# A nanobody interface with a bacterial four-helix bundle

The starting design is a nanobody (VHH) that lies across a mostly helical face of its target, a bacterial four-helix bundle protein. All structures and binding effects described here are computed predictions, not measurements.

Target sequence: MKIQSHRDLNVWQESMDLVEKVYLIVKNFPKEELYGLTSQIKRSAISVPSNIAEGAGRKSNLEWMRFLYISLGSLSELETQLELGVRLKFMDDEVILFEQIKYIRNMLSRLIESLNRKND

Starting design: QLQLVESGGGLVQAGGSLRLSCTASGRTGDMGWFRQGPGKEREFVALIFSAGGGTYYADSVKGRFTISRDNAKNTLYLQMNSLKSEDTAVYYCAAEQYVPEVESYKVYWGKGTRVTVSS

Numbering is sequential along each chain and follows no antibody scheme. The binder's Phe34, Phe44, Leu47 and Trp109 cover a patch formed by target Val95, Ile96 and Glu99. Binder Phe49 and Tyr56 meet target Tyr103, while binder Tyr98 and Tyr105 rest on target Leu24. Salt bridges join binder Asp30 and Glu96 to target Lys21, and binder Glu103 to target Lys27. Each step mutates the parent, meaning the best design so far.

## 1. Positions 103 and 107

Predicted binding strength for the variant with glutamate 103 to arginine and valine 107 to isoleucine seems level with the parent. Arginine replaces the salt bridge to target Lys27 with a like-charge pairing, while isoleucine extends packing from target Glu94 to Val95 and Ile96. The effects may cancel, or both may be small. The parent stays.

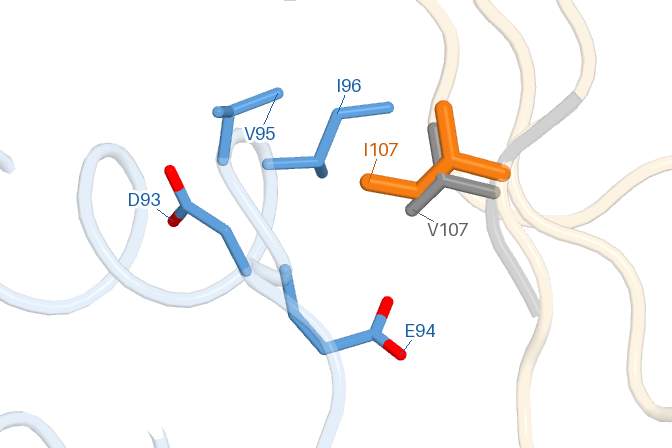
Valine 107 to isoleucine, with the old side chain gray, the new one orange, and target Asp93, Glu94, Val95 and Ile96 blue. The close-ups each come from a single predicted structure, whose polar contacts are dashed; the text goes by what most predictions agree on, which may be fewer bonds.

## 2. Positions 30 and 31

With aspartate 30 to glutamate and methionine 31 to phenylalanine applied, binding is predicted to be maintained. Glutamate keeps the bridge to target Lys21 and reaches Ile96, but sits near the target's acidic Asp17. Phenylalanine finds no lasting contact, and binder Leu47 loses target Glu99. Neither mutation is kept.

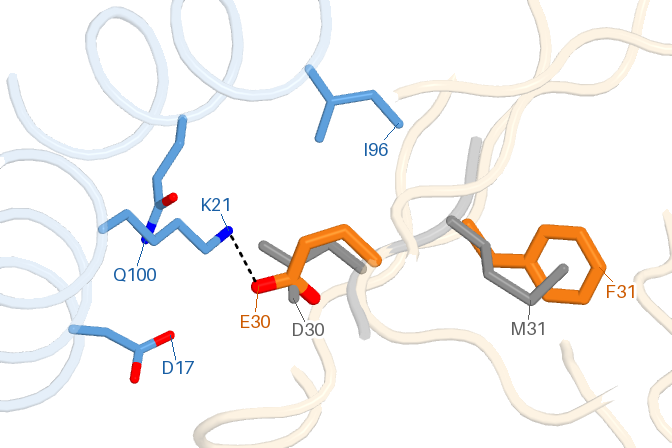
Aspartate 30 to glutamate and methionine 31 to phenylalanine, with target Asp17, Lys21, Ile96 and Gln100.

## 3. Position 103

The glutamate 103 to tyrosine variant is modelled as about as good a binder as the parent, which stays. Tyrosine leans against target Lys27, and a backbone hydrogen bond appears between binder Val102 and target Asn28. The original salt bridge to that lysine thus seems replaceable.

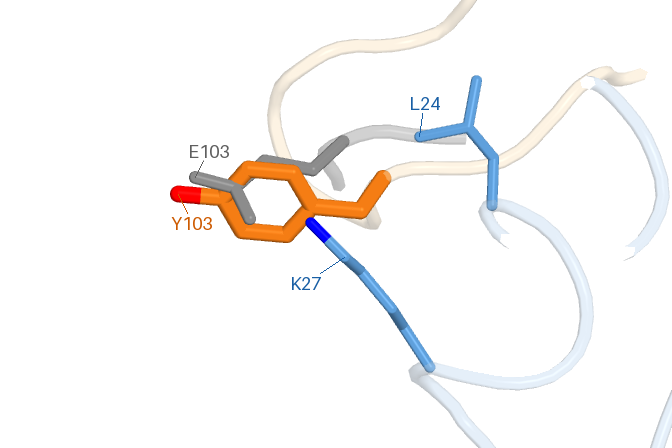
Glutamate 103 to tyrosine, with target Leu24 and Lys27.

## 4. Positions 49 and 51

Given phenylalanine 49 to tyrosine and alanine 51 to histidine, the nanobody is predicted to bind far more loosely. Phenylalanine nestles among target Glu14, Gln100 and Tyr103, whereas the variant docks differently, with tyrosine hydrogen-bonded to target Glu63 and histidine lacking a stable partner. Added bulk or polarity at either position may disturb the original fit. Both mutations are dropped.

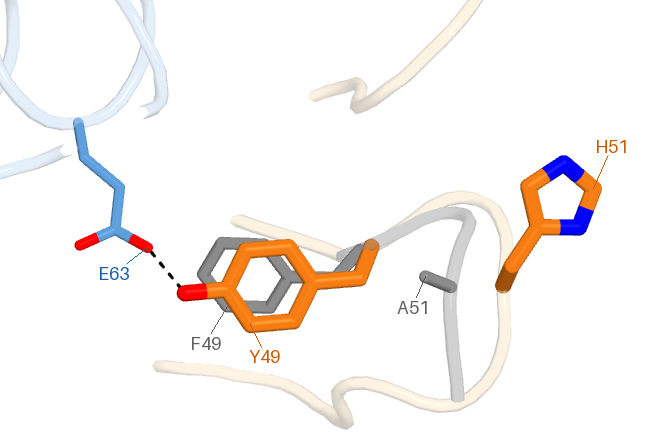
Phenylalanine 49 to tyrosine and alanine 51 to histidine, with target Glu63 and the old binder laid onto the new pose.

## 5. Positions 30 and 51

Combining aspartate 30 to glutamate with alanine 51 to tyrosine weakens the predicted interaction, and the pair is discarded. Glutamate still bridges to target Lys21 but now lies near both Glu14 and Asp17, while tyrosine only grazes target Glu14. Since step 2 tolerates the same glutamate, the tyrosine or the combination is the likelier cause.

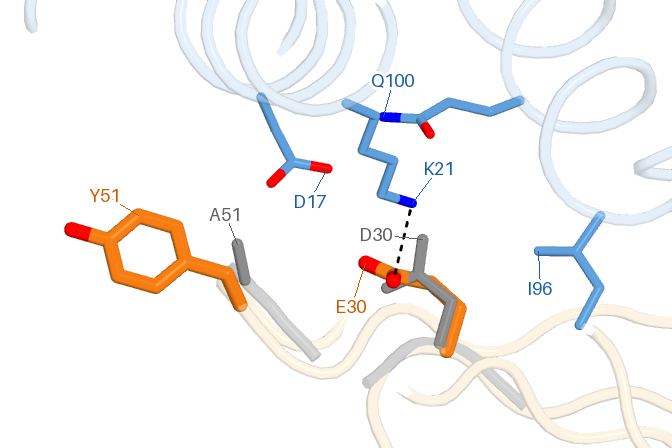
Aspartate 30 to glutamate and alanine 51 to tyrosine, with target Asp17, Lys21, Ile96 and Gln100.

## 6. Positions 30 and 96

In silico, affinity with aspartate 30 to tyrosine and glutamate 96 to tyrosine declines steeply, so the parent stays. Both acidic partners of target Lys21 give way to bulky rings, which could leave the lysine unpaired or crowded. The variant cannot be placed reliably on the target, so this explanation is tentative.

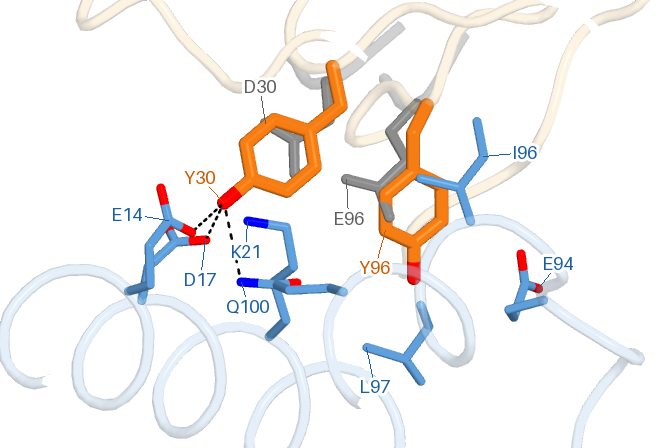
Aspartate 30 to tyrosine and glutamate 96 to tyrosine, with target residues including Asp17, Lys21 and Ile96.

## 7. Positions 30 and 56

With aspartate 30 to asparagine and tyrosine 56 to proline, computed binding strength seems level with the parent. Asparagine loses the bridge to target Lys21, and proline holds target Tyr103 but releases Lys102. In possible compensation, binder Gly52 gains a backbone hydrogen bond to target Glu14, and binder Lys62 no longer sits near the like-charged target Arg110. Neither mutation is retained.

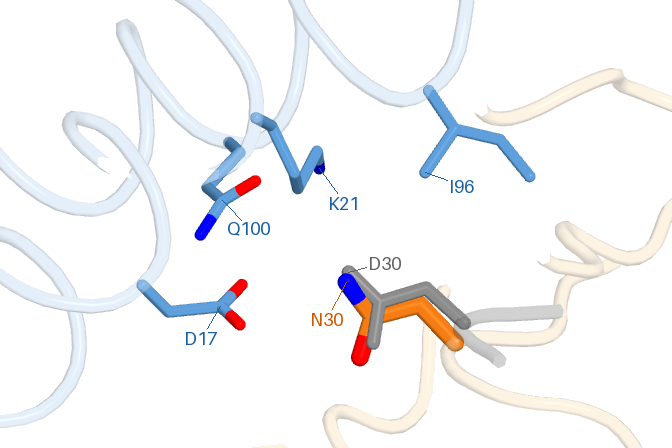
Aspartate 30 to asparagine, with target Asp17, Lys21, Ile96 and Gln100.

## 8. Positions 104 and 107

With serine 104 to asparagine and valine 107 to threonine applied, predicted binding is enhanced, and this variant becomes the parent. Asparagine settles against target Leu24, which serine only brushes. Threonine resembles valine in shape, but its hydroxyl turns simple packing against target Glu94 into a hydrogen bond. This step alone cannot divide the credit.

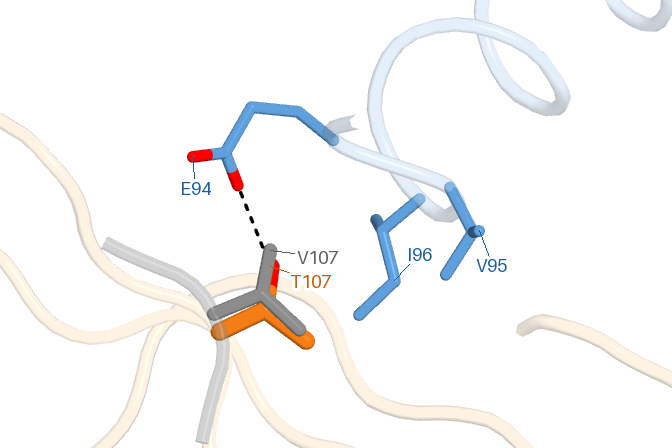
Valine 107 to threonine, with target Glu94, Val95 and Ile96.

## 9. Positions 96 and 97

The variant with glutamate 96 to glutamine and glutamine 97 to alanine is a better predicted binder, and both mutations carry forward. The new glutamine hydrogen-bonds to target Lys21 in place of a salt bridge and stays against target Ile96, which binder Thr107 now also meets. Binder position 97 has no lasting contact before or after. Shedding a negative charge may suit this acid-rich surface, although an indirect effect of alanine is also possible.

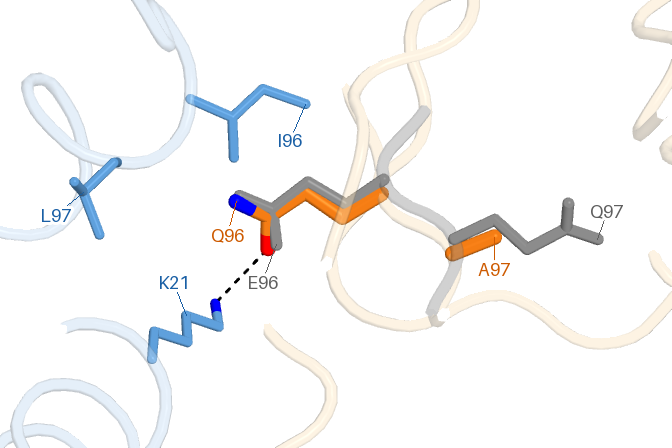
Glutamate 96 to glutamine and glutamine 97 to alanine, with target Lys21, Ile96 and Leu97.

## 10. Position 104

After reverting asparagine 104 to serine, the nanobody is expected to bind much like the parent, although packing against target Leu24 fades. This points to threonine as the main source of the gain in step 8. The parent keeps its asparagine.

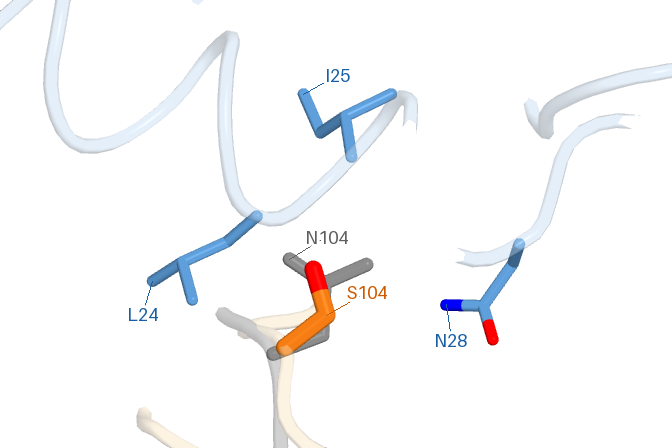
Asparagine 104 to serine, with target Leu24, Ile25 and Asn28.

## 11. Position 47

Mutating leucine 47 to isoleucine leaves the predicted interaction essentially alone. The differently branched side chain keeps target Ile96 but loses Glu99, while binder Asp30 gains contact with target Ile96. The patch appears to tolerate modest reshaping, and leucine stays.

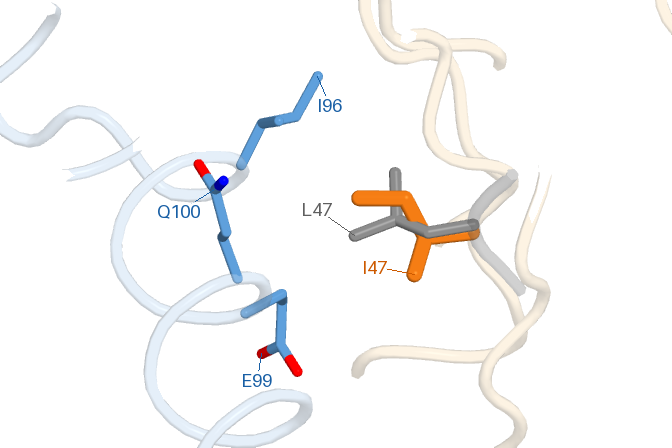
Leucine 47 to isoleucine, with target Ile96, Glu99 and Gln100.

## 12. Position 56

For tyrosine 56 to valine, computed affinity declines, and the mutation is dropped. The ring spans target Lys102, Tyr103 and Asn106, of which valine reaches only Tyr103. New contacts from binder Asp30 to target Ile96 and binder Gly52 to target Glu14 apparently fail to compensate. Lost coverage is a plausible cause, though proline is tolerated in step 7, in an earlier parent and alongside another mutation.

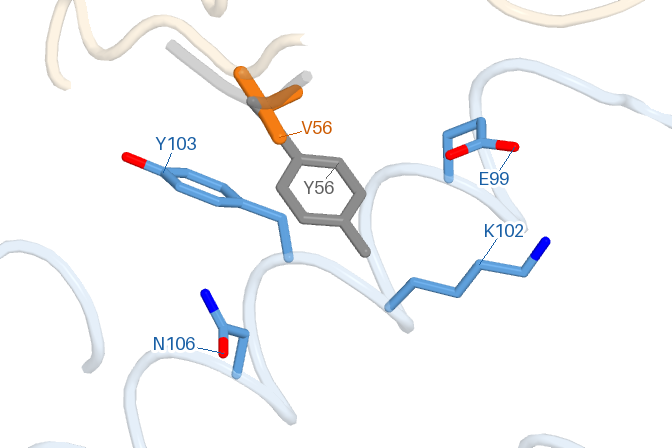
Tyrosine 56 to valine, with target Glu99, Lys102, Tyr103 and Asn106.

## 13. Position 51

Predicted binding strength for alanine 51 to valine seems level with the parent. Valine keeps contact with target Asp17 and adds Gln13, so a little extra bulk fits without evident benefit. Alanine stays.

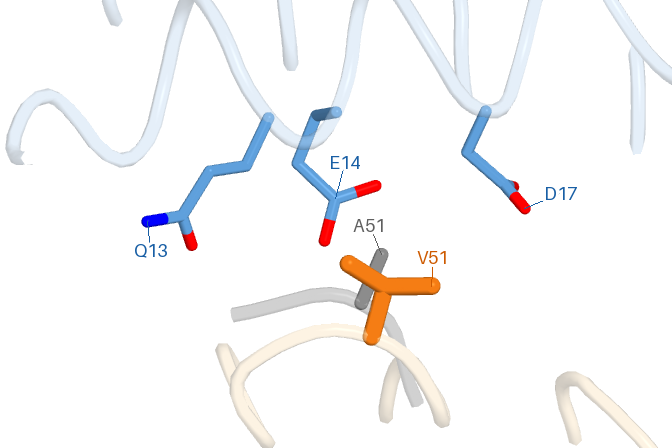
Alanine 51 to valine, with target Gln13, Glu14 and Asp17.

## 14. Position 106

With lysine 106 to tyrosine applied, modelled binding is maintained. The salt bridge to target Asp92 gives way to glancing contact with Asp92 and Glu94, suggesting that this charge pair contributes little. The parent is unchanged.

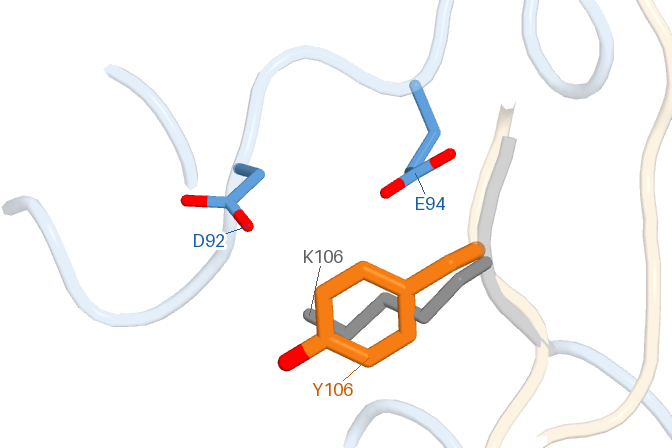
Lysine 106 to tyrosine, with target Asp92 and Glu94.

## 15. Position 55

The threonine 55 to glutamate variant is predicted to be about as good a binder as the parent, and is not adopted. Either side chain only skims target Tyr103. A backbone hydrogen bond from binder Gly52 to target Glu14 appears without clear benefit.

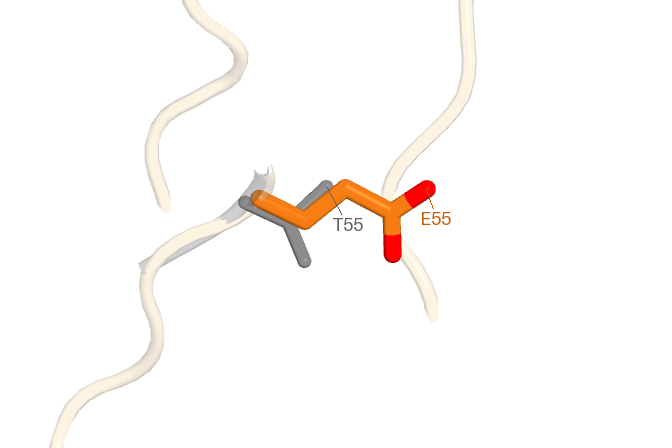
Threonine 55 to glutamate, with no target residue close enough to be drawn.

## 16. Positions 56 and 95

Given tyrosine 56 to methionine and alanine 95 to proline, the nanobody is predicted to bind far more loosely, and both are discarded. Methionine retains target Lys102 and Tyr103 but loses Asn106, while proline gives up a faint touch on target Ile96. These small contact changes do not explain so large a loss. Proline may distort the base of the third binding loop, but its effect is not isolated.

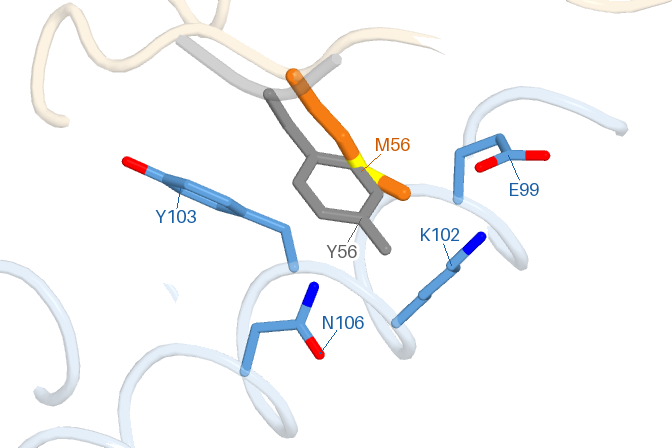
Tyrosine 56 to methionine, with target Glu99, Lys102, Tyr103 and Asn106.

## 17. Position 52

Mutating glycine 52 to threonine strengthens the predicted interaction, giving a new parent. Glycine, lacking a side chain, scarcely reaches target Gln13 and Glu14. Threonine packs against both and against target Asn10, and hydrogen-bonds to Glu14. A small polar side chain probably fills unused space along this polar stretch of helix.

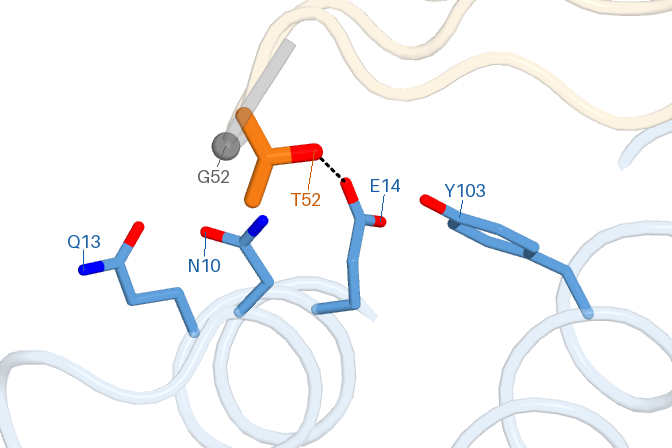
Glycine 52 to threonine, with target Asn10, Gln13, Glu14 and Tyr103.

## 18. Positions 102 and 107

In silico, affinity with valine 102 to isoleucine and threonine 107 to aspartate is on par with the parent, which stays. Isoleucine loses a marginal contact with target Asn28. Aspartate trades the hydrogen bonds to target Glu94 for a like-charge pairing, perhaps offset by new bonds to the backbone of target Val95 and Ile96. Binder Gln96 also gains packing against target Lys21.

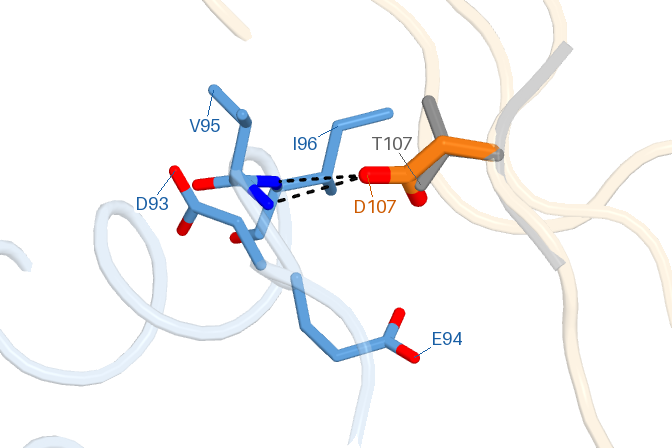
Threonine 107 to aspartate, with target Asp93, Glu94, Val95 and Ile96.

## The final design and the target's preferences

The best design is the step 17 variant, predicted to bind far better than the start and modelled with a confident interface. It differs from the start in carrying Thr52, Gln96, Ala97, Asn104 and Thr107.

Final design: QLQLVESGGGLVQAGGSLRLSCTASGRTGDMGWFRQGPGKEREFVALIFSATGGTYYADSVKGRFTISRDNAKNTLYLQMNSLKSEDTAVYYCAAQAYVPEVENYKTYWGKGTRVTVSS

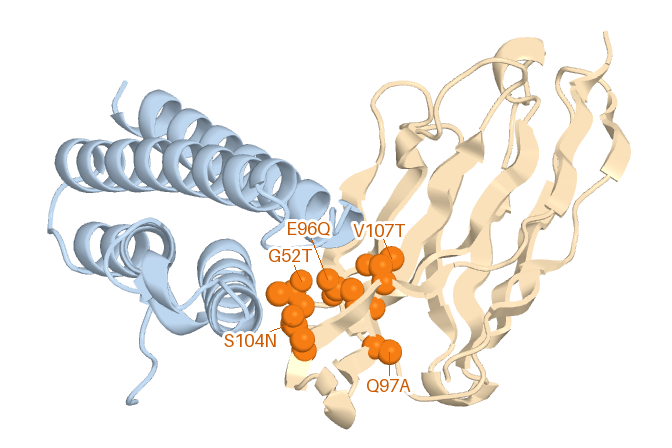
The final complex, with the target pale blue, the binder pale orange, and side chains that differ from the start as orange spheres.

The predictions favor broad aromatic and hydrophobic packing. Binder Phe49 and Tyr56 flank target Tyr103, and either leucine or isoleucine at binder position 47 covers target Ile96. Binder Phe34, Phe44, Tyr98, Tyr105 and Trp109 add further packing, though no step tests them. Around this core, the predictions favor neutral hydrogen-bonding side chains: binder Thr52 for target Glu14, binder Thr107 for target Glu94, and binder Gln96, tested together with Ala97, for target Lys21. The salt bridges from binder positions 103 and 106 appear replaceable.

The predictions disfavor valine at binder position 56, tyrosines replacing both partners of target Lys21, and the combinations that put a ring at binder position 51 or proline at 95. In those paired mutations, the share of each residue remains unresolved.